A binder for this site has a mixed surface to satisfy. Nonpolar side chains on the target's helices sit among polar and acidic ones, and a neighbouring strand offers backbone groups for hydrogen bonding. The problem is to cover the greasy parts without stranding a polar group away from water.

The target is a YCII-related domain-containing protein from Chitinophaga: MNYGQPHGVLLFFNRGKNWSREDRMAYLAAQTAFYGQLQQQGKVLQTSRLVHEEGLFVSLSISSDTELCTILANDPAIQAEVSQVIHAVPVTF

The binder is a nanobody, which starts as: QVQLVESGGGLVRTGGSLRLSCAASGSNSRIVMTKWYRQAPGLQREWIATIIGRVFIRYASSVEGRFTGSRENEETVYLYLNNLEPEDTAVYYCEVYIAKTKQWYWGQGTQVTVSS

Modelled complex:
Amino acid sequence: MNYGQPHGVLLFFNRGKNWSREDRMAYLAAQTAFYGQLQQQGKVLQTSRLVHEEGLFVSLSISSDTELCTILANDPAIQAEVSQVIHAVPVTF
Amino acid sequence: QVQLVESGGGLVRTGGSLRLSCAASGSNSRIVMTKWYRQAPGLQREWIATIIGRVFIRYASSVEGRFTGSRENEETVYLYLNNLEPEDTAVYYCEVYIAKTKQWYWGQGTQVTVSS
Repeated sequence: MNYGQPHGVLLFFNRGKNWSREDRMAYLAAQTAFYGQLQQQGKVLQTSRLVHEEGLFVSLSISSDTELCTILANDPAIQAEVSQVIHAVPVTF
Repeated sequence: QVQLVESGGGLVRTGGSLRLSCAASGSNSRIVMTKWYRQAPGLQREWIATIIGRVFIRYASSVEGRFTGSRENEETVYLYLNNLEPEDTAVYYCEVYIAKTKQWYWGQGTQVTVSS
């Protein structure tokens, strides 16, 4: 059993290098659905699209850096480079 | 096949600066997270910095304010070492998580030597 303590991270996203692609809205919708599924699993505490649609805030409850990496590797907007993490703040909940 | 290459080490005088790089070679080697470590002679390996996305999320207190990370692209991360002191002498390592392979990889290290 891994004895690492649960912790949280606040993630801030903004435009990725492929933001100008015409199909970007499909990836942003997929991203929203992706974190919505994680919220139902208790891994996401809150997701907020910032006032400008290019920005996204997600608070995650994770048990390890590996779990965070797995989540980010599967984010469809990151995979398409439509979105990128611009800030990550470790927190306690 | 993913290979990590750290580079940019060398000999500098106290107060000097270096830019280290950590590059994943091999097609489609998108880095999700990079951790930088160092190991001075006779000491245990010490974590010094973590990068996710375009910004470092945390630095060790011993280097905060002097070391700064940046991301060149999806496969390359830099660590800028400024105002170096003799106690910064160590082999510097990167450890990266690659999205496609879902694994952590270590580089072989780059030597930094700071003379008085």

Numbering runs sequentially along each chain, with no antibody scheme. Every structure and every effect on binding described here comes from computation, not experiment. Each round makes replacements in the parent sequence, the best binder so far.

In the starting model, binder Val32, Met33 and Lys35 in CDR1 and Tyr97 and Trp104 in CDR3 face the target helix running from Asp65. CDR2 reaches the target strand at Val85 and Ile86.

## Round 1: Tyr97→Gln

In the Tyr97→Gln variant, the binder's predicted hold on the target is much weaker. The parent's tyrosine lies against target Cys69 and hydrogen bonds to Thr70. Glutamine can also form hydrogen bonds, but it is flexible and lacks the broad face of a ring. The variant cannot be placed on the target with confidence, so we can only infer that the ring matters. The parent sequence stays.

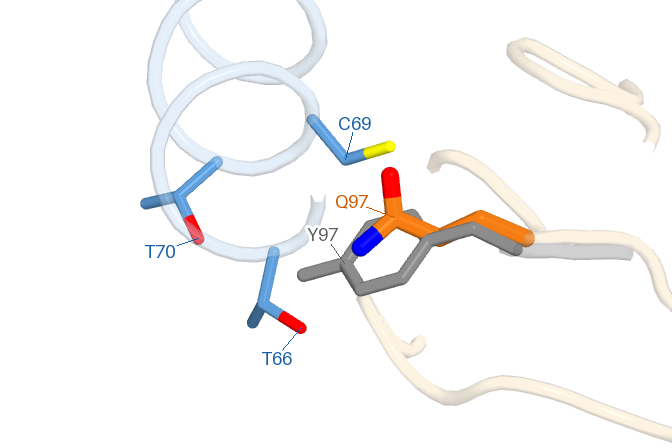
Tyr97→Gln near target Thr66, Cys69 and Thr70, with the variant laid onto the earlier pose, the old side chain gray, the new one orange and target residues blue. In every panel, a dashed line is a polar contact in that particular model; only those that persist from model to model count as bonds in the text.

## Round 2: Tyr97→Thr

Tyr97→Thr seems to hurt predicted binding badly, and again no reliable complex emerges. Threonine keeps a hydroxyl, but on a short, branched side chain that probably cannot cover target Cys69 as the ring does. The replacement is dropped.

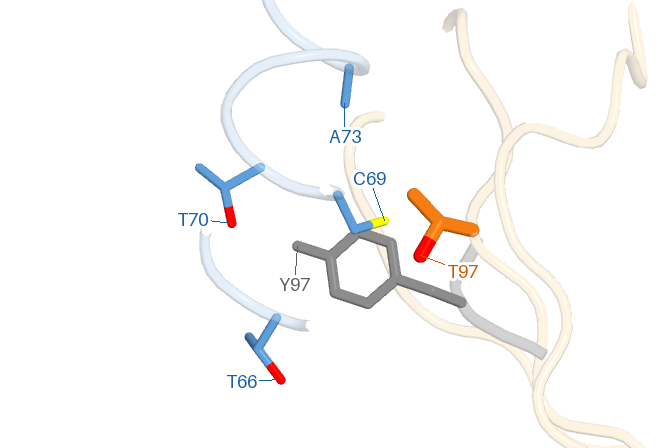
Tyr97→Thr beside target Thr66, Cys69, Thr70 and Ala73.

## Round 3: Ile57→Val and Tyr97→Phe

The model suggests that Ile57→Val with Tyr97→Phe leaves affinity higher than before. Binder position 57, in CDR2, makes no lasting target contact with either side chain. Phe97 still rests on target Cys69 but has no hydroxyl to offer Thr70, so that hydrogen bond appears dispensable. An aromatic face is a good partner for polarizable sulfur, although we cannot divide the credit between the two replacements. Both enter the parent sequence.

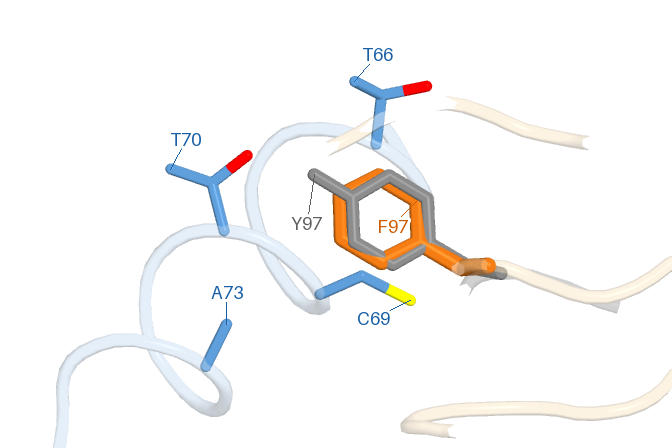
Tyr97→Phe beside target Thr66, Cys69, Thr70 and Ala73.

## Round 4: Val32→Thr and Phe97→Lys

For the variant with Val32→Thr and Phe97→Lys, the computed strength of binding shrinks sharply. In the parent, binder Val32 touches target Cys69, Leu72 and Ala73, while Phe97 shares Cys69. The replacements bring a hydroxyl and a positive charge to this nonpolar patch, where either could be costly to bury. With no dependable pose, that remains a guess, and neither is kept.

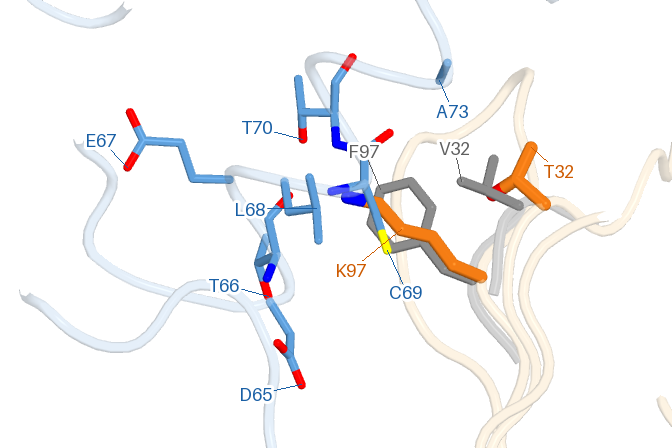
Phe97→Lys and Val32→Thr, laid onto the earlier pose, along the target helix from Asp65 to Ala73.

## Round 5: Phe97→His

With Phe97→His, the modelled hold on the target is far weaker, and the binding geometry becomes uncertain. Histidine is aromatic, but its ring is smaller and more polar than that of phenylalanine. Aromaticity alone is evidently not enough beside target Cys69, so Phe97 remains.

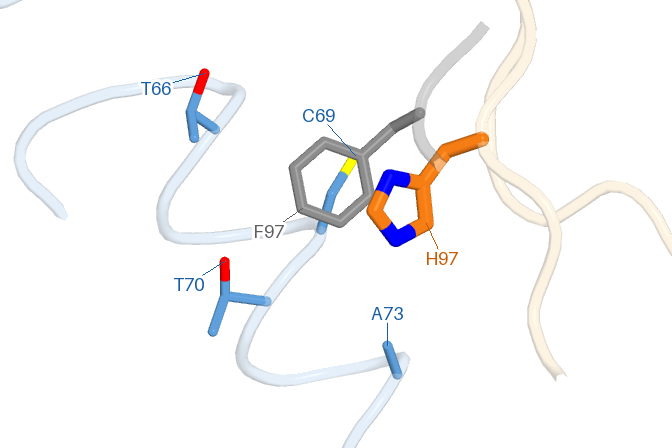
Phe97→His beside target Thr66, Cys69, Thr70 and Ala73.

## Round 6: Ile52→Val and Val55→Leu

Ile52→Val with Val55→Leu seems not to matter for predicted binding. In CDR2, position 52 trades target Tyr3 and Val85 for Ala88. Val55 touches target Gln84 and Ile86, whereas Leu55 touches Ile86 and His87 and forms a backbone hydrogen bond with Ile86. Binder Arg54 also gains a backbone bond to target Val85, and binder Phe56 reaches Val89 and Pro90. The loop rearranges its contacts with no net benefit, and the parent is retained.

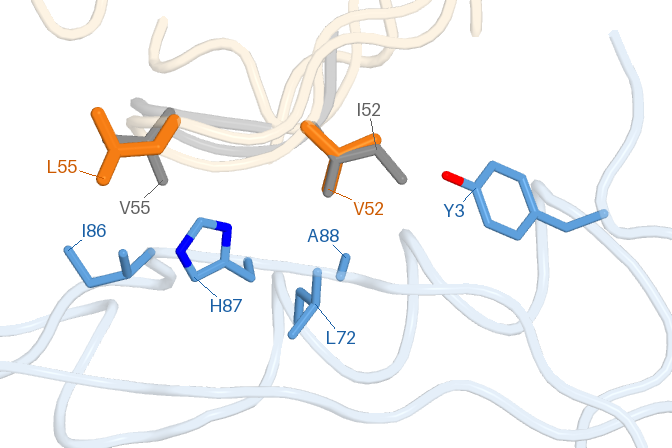
Val55→Leu and Ile52→Val near target Tyr3, Leu72, Ile86, His87 and Ala88, with the old binder laid onto the new pose.

## Round 7: Phe56→Ser

The model suggests that Phe56→Ser raises affinity. The phenylalanine in CDR2 lies across target Ile86, His87 and Ala88. Serine keeps contact with His87 and adds a hydrogen bond to the backbone of Ala88. Meanwhile binder Ile52 picks up target Leu68 and Ala88, and binder Arg54 pairs with the backbone of Val85. A small polar side chain may let the loop settle against the strand better than a bulky ring does. Ser56 is carried forward.

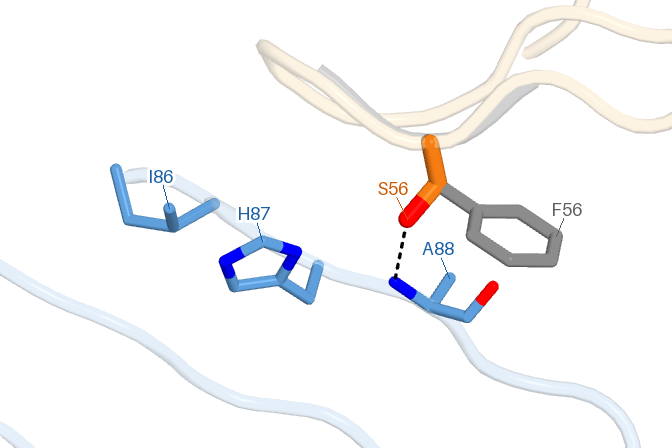
Phe56→Ser beside target Ile86, His87 and Ala88, with the old binder laid onto the new pose.

## Round 8: Trp104→Asn

For the Trp104→Asn variant, the expected strength of binding shrinks. This CDR3 tryptophan covers target Asp65 and Cys69 and hydrogen bonds to Thr66, combining a wide surface with a polar group. Asparagine only grazes Thr66. Binder Ile52 gains contact with target Leu72, but that apparently does not make up for the lost indole. Trp104 stays.

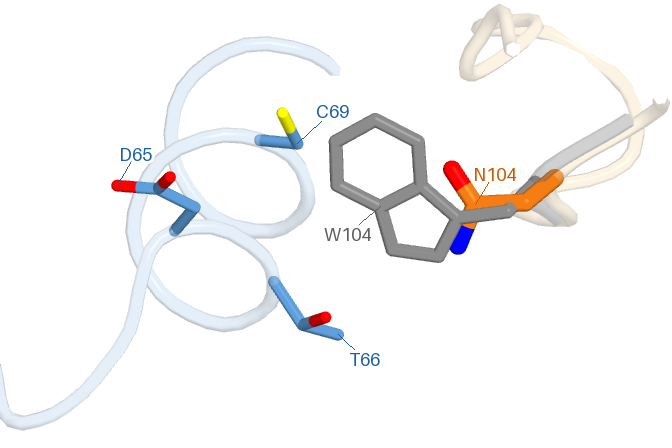
Trp104→Asn beside target Asp65, Thr66 and Cys69.

## Round 9: Lys35→Leu

In the Lys35→Leu variant, the predicted hold on the target is much weaker. The CDR1 lysine lies against target Asp65 and forms a salt bridge with it, while leucine merely brushes Asp65 and Tyr3. Binder Met33 gains target Leu68, but Ile52 loses it, and binder Arg54 loses both its backbone bond and its packing with target Ile86. The charge pair may therefore help position the wider interface. The parent keeps Lys35.

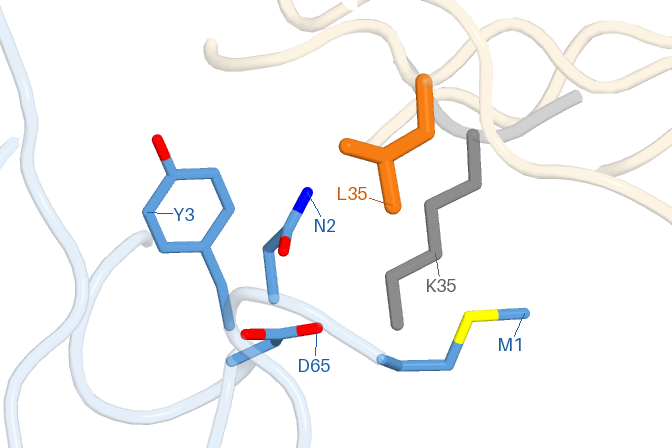
Lys35→Leu near target Met1, Asn2, Tyr3 and Asp65.

## Round 10: Ala99→Leu

Ala99→Leu seems to help binding in the model. Both side chains at this CDR3 position touch target Ala73, but leucine offers more nonpolar surface. In addition, binder Arg30 now hydrogen bonds to the backbone of target Ile78 and Gln79 and rests against Glu81. The benefit could come from fuller packing, from these Arg30 contacts, or from both. Leu99 joins the parent sequence.

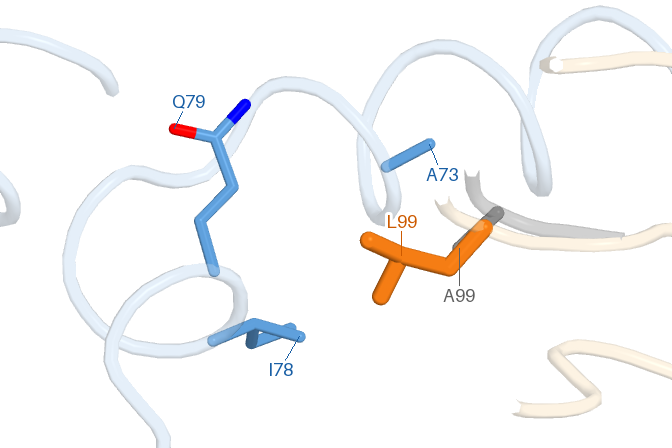
Ala99→Leu near target Ala73, Ile78 and Gln79.

## Round 11: Phe97→Leu

The model suggests that Phe97→Leu leaves affinity far lower than before, and it finds no trustworthy pose. Leucine is hydrophobic, but branched where phenylalanine is flat. Taken with the histidine result, this suggests that the position over target Cys69 needs a ring that is both broad and largely nonpolar. The parent is unchanged.

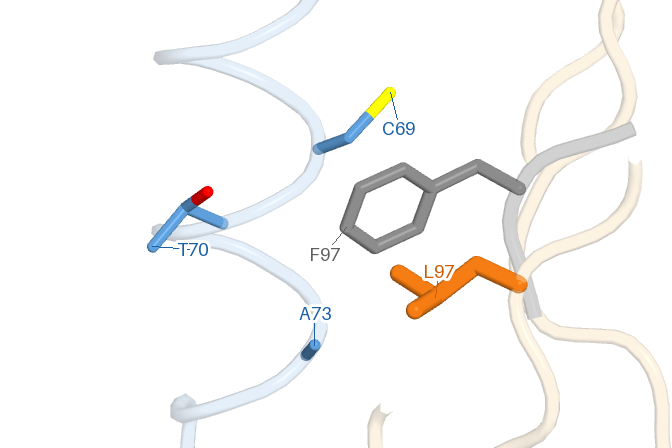
Phe97→Leu beside target Cys69, Thr70 and Ala73.

## Round 12: Val55→Thr

For the Val55→Thr variant, the computed strength of binding persists at about the same level. Both residues pair with target Ile86 backbone to backbone. Valine also packs against Ile86 and His87, whereas threonine adds hydrogen bonds to His87 and the Ile86 backbone. A new hydrogen bond must repay the cost of displacing water, so the exchange may simply break even. Val55 is retained.

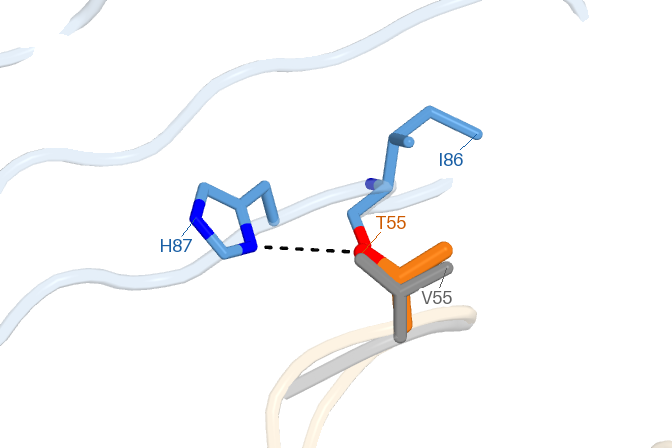
Val55→Thr beside target Ile86 and His87.

## Round 13: Gly53→Met and Ser56→Tyr

With Gly53→Met and Ser56→Tyr, the binder's modelled hold is far weaker. Gly53 in CDR2 hardly reaches target Val85 and Ile86, while methionine presses against Leu72, Ile78 and Val85. Tyr56 gives up the serine's hydrogen bonds to target His87 and Ala88, bonding instead to His7 and Asp65 and touching Asp65, Leu68 and Ala88.

The binder shifts as a whole. Its Ile52 and Val55 gain contacts, but Val32 leaves target Leu72 and Lys35 loses its salt bridge to Asp65. Added bulk at one or both positions probably displaces it, at a cost the new contacts do not cover. Both replacements are discarded.

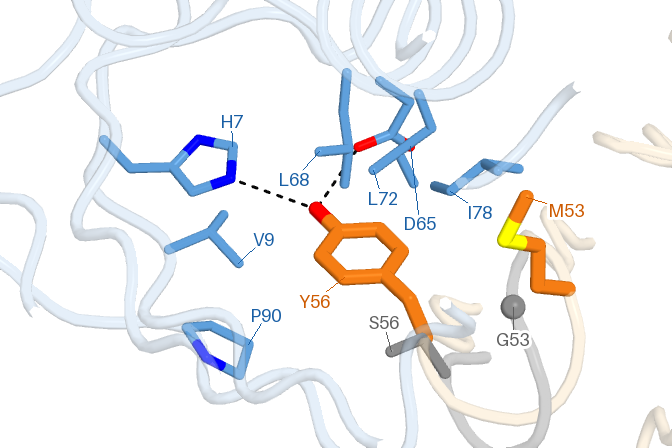
Ser56→Tyr and Gly53→Met near target His7, Asp65, Leu68, Leu72 and Ile78, with the old binder laid onto the new pose.

## Round 14: Ser29→Ala

Ser29→Ala seems to make little difference to predicted binding. Neither side chain at this CDR1 position keeps contact with the target, so removing the hydroxyl has little to disturb at the interface. The parent keeps its serine.

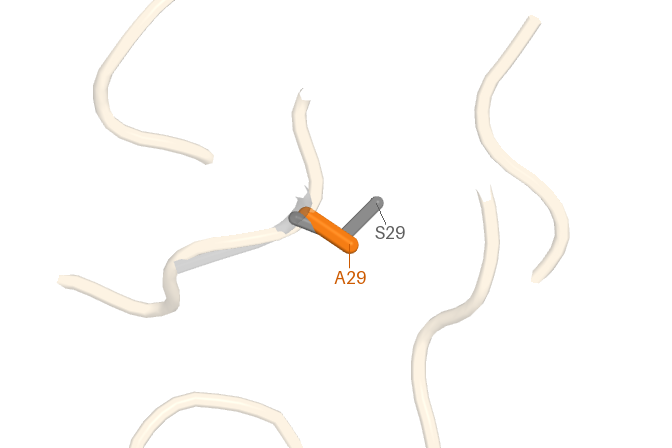
Ser29→Ala, with no target residue near enough to be drawn.

## Round 15: Lys35→Tyr and Phe97→Ile

The model suggests that Lys35→Tyr with Phe97→Ile lowers affinity greatly, leaving the pose unresolved. Tyrosine cannot reproduce the salt bridge to target Asp65, and isoleucine puts no ring over Cys69. Earlier rounds show that both positions are sensitive, so either replacement could be responsible. Neither is adopted.

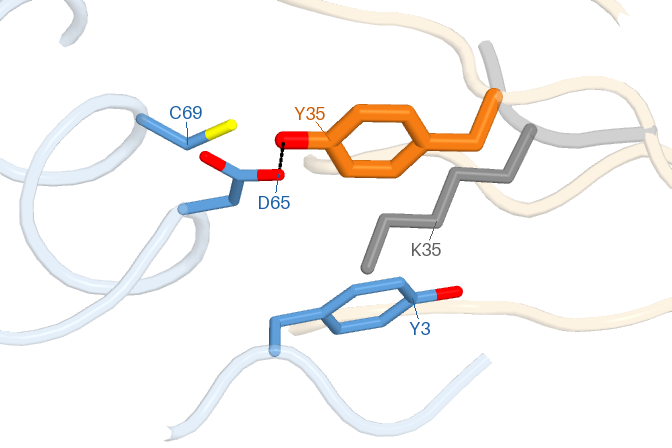
Lys35→Tyr near target Tyr3, Asp65 and Cys69.

## Round 16: Val32→Trp and Phe97→Leu

For the variant with Val32→Trp and Phe97→Leu, the predicted strength of binding falls steeply, and no convincing complex forms. Tryptophan might crowd the space where binder Val32 meets target Cys69 and Leu72. However, Phe97→Leu alone already causes a large computed loss, so we learn only that Trp32 does not rescue it. The parent stands.

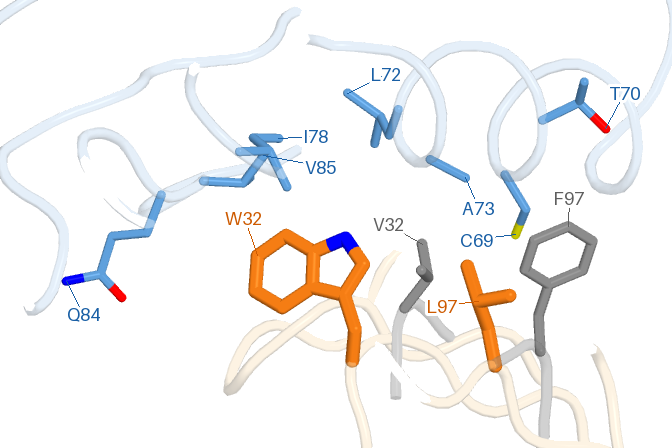
Val32→Trp and Phe97→Leu near target Cys69, Thr70, Leu72, Ala73, Ile78 and Val85.

## What the predictions favor

The best design is the parent established in round 10, carrying Phe56→Ser, Ile57→Val, Tyr97→Phe and Ala99→Leu. Its interface is modelled with confidence, and its predicted binding is far better than that of the starting nanobody.

Its sequence is: QVQLVESGGGLVRTGGSLRLSCAASGSNSRIVMTKWYRQAPGLQREWIATIIGRVSVRYASSVEGRFTGSRENEETVYLYLNNLEPEDTAVYYCEVFILKTKQWYWGQGTQVTVSS

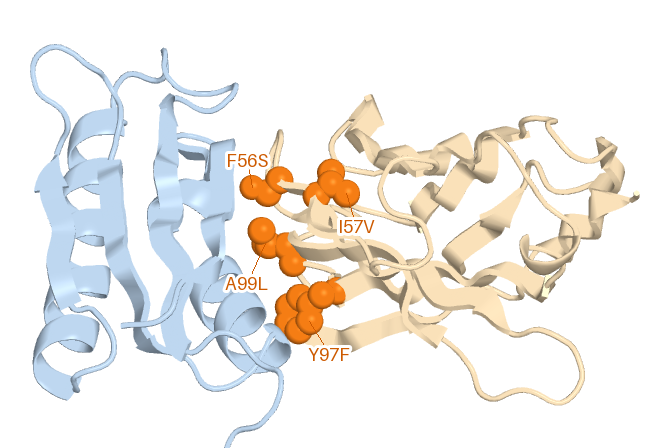
The whole final complex, with the target pale blue, the binder pale orange and the side chains that differ from the start as orange spheres.

On the target helix, the predictions favor a six-membered aromatic ring at binder position 97 over Cys69, with phenylalanine in the best design. They favor a positive charge at 35 opposite Asp65, a broad tryptophan at 104 spanning Asp65, Thr66 and Cys69, and leucine over alanine at 99 against Ala73. Binder Val32 also lines this helix, though it is never varied alone.

Along the target strand, they favor backbone pairing through binder positions 54 and 55, and a small hydrogen-bonding side chain at 56 beside His87 and Ala88. Position 55 tolerates valine or threonine, and position 29 serine or alanine. The changes to avoid, on these predictions, are giving up the six-membered ring at 97, removing the charge at 35, shrinking 104, and adding bulk at 53 and 56 together.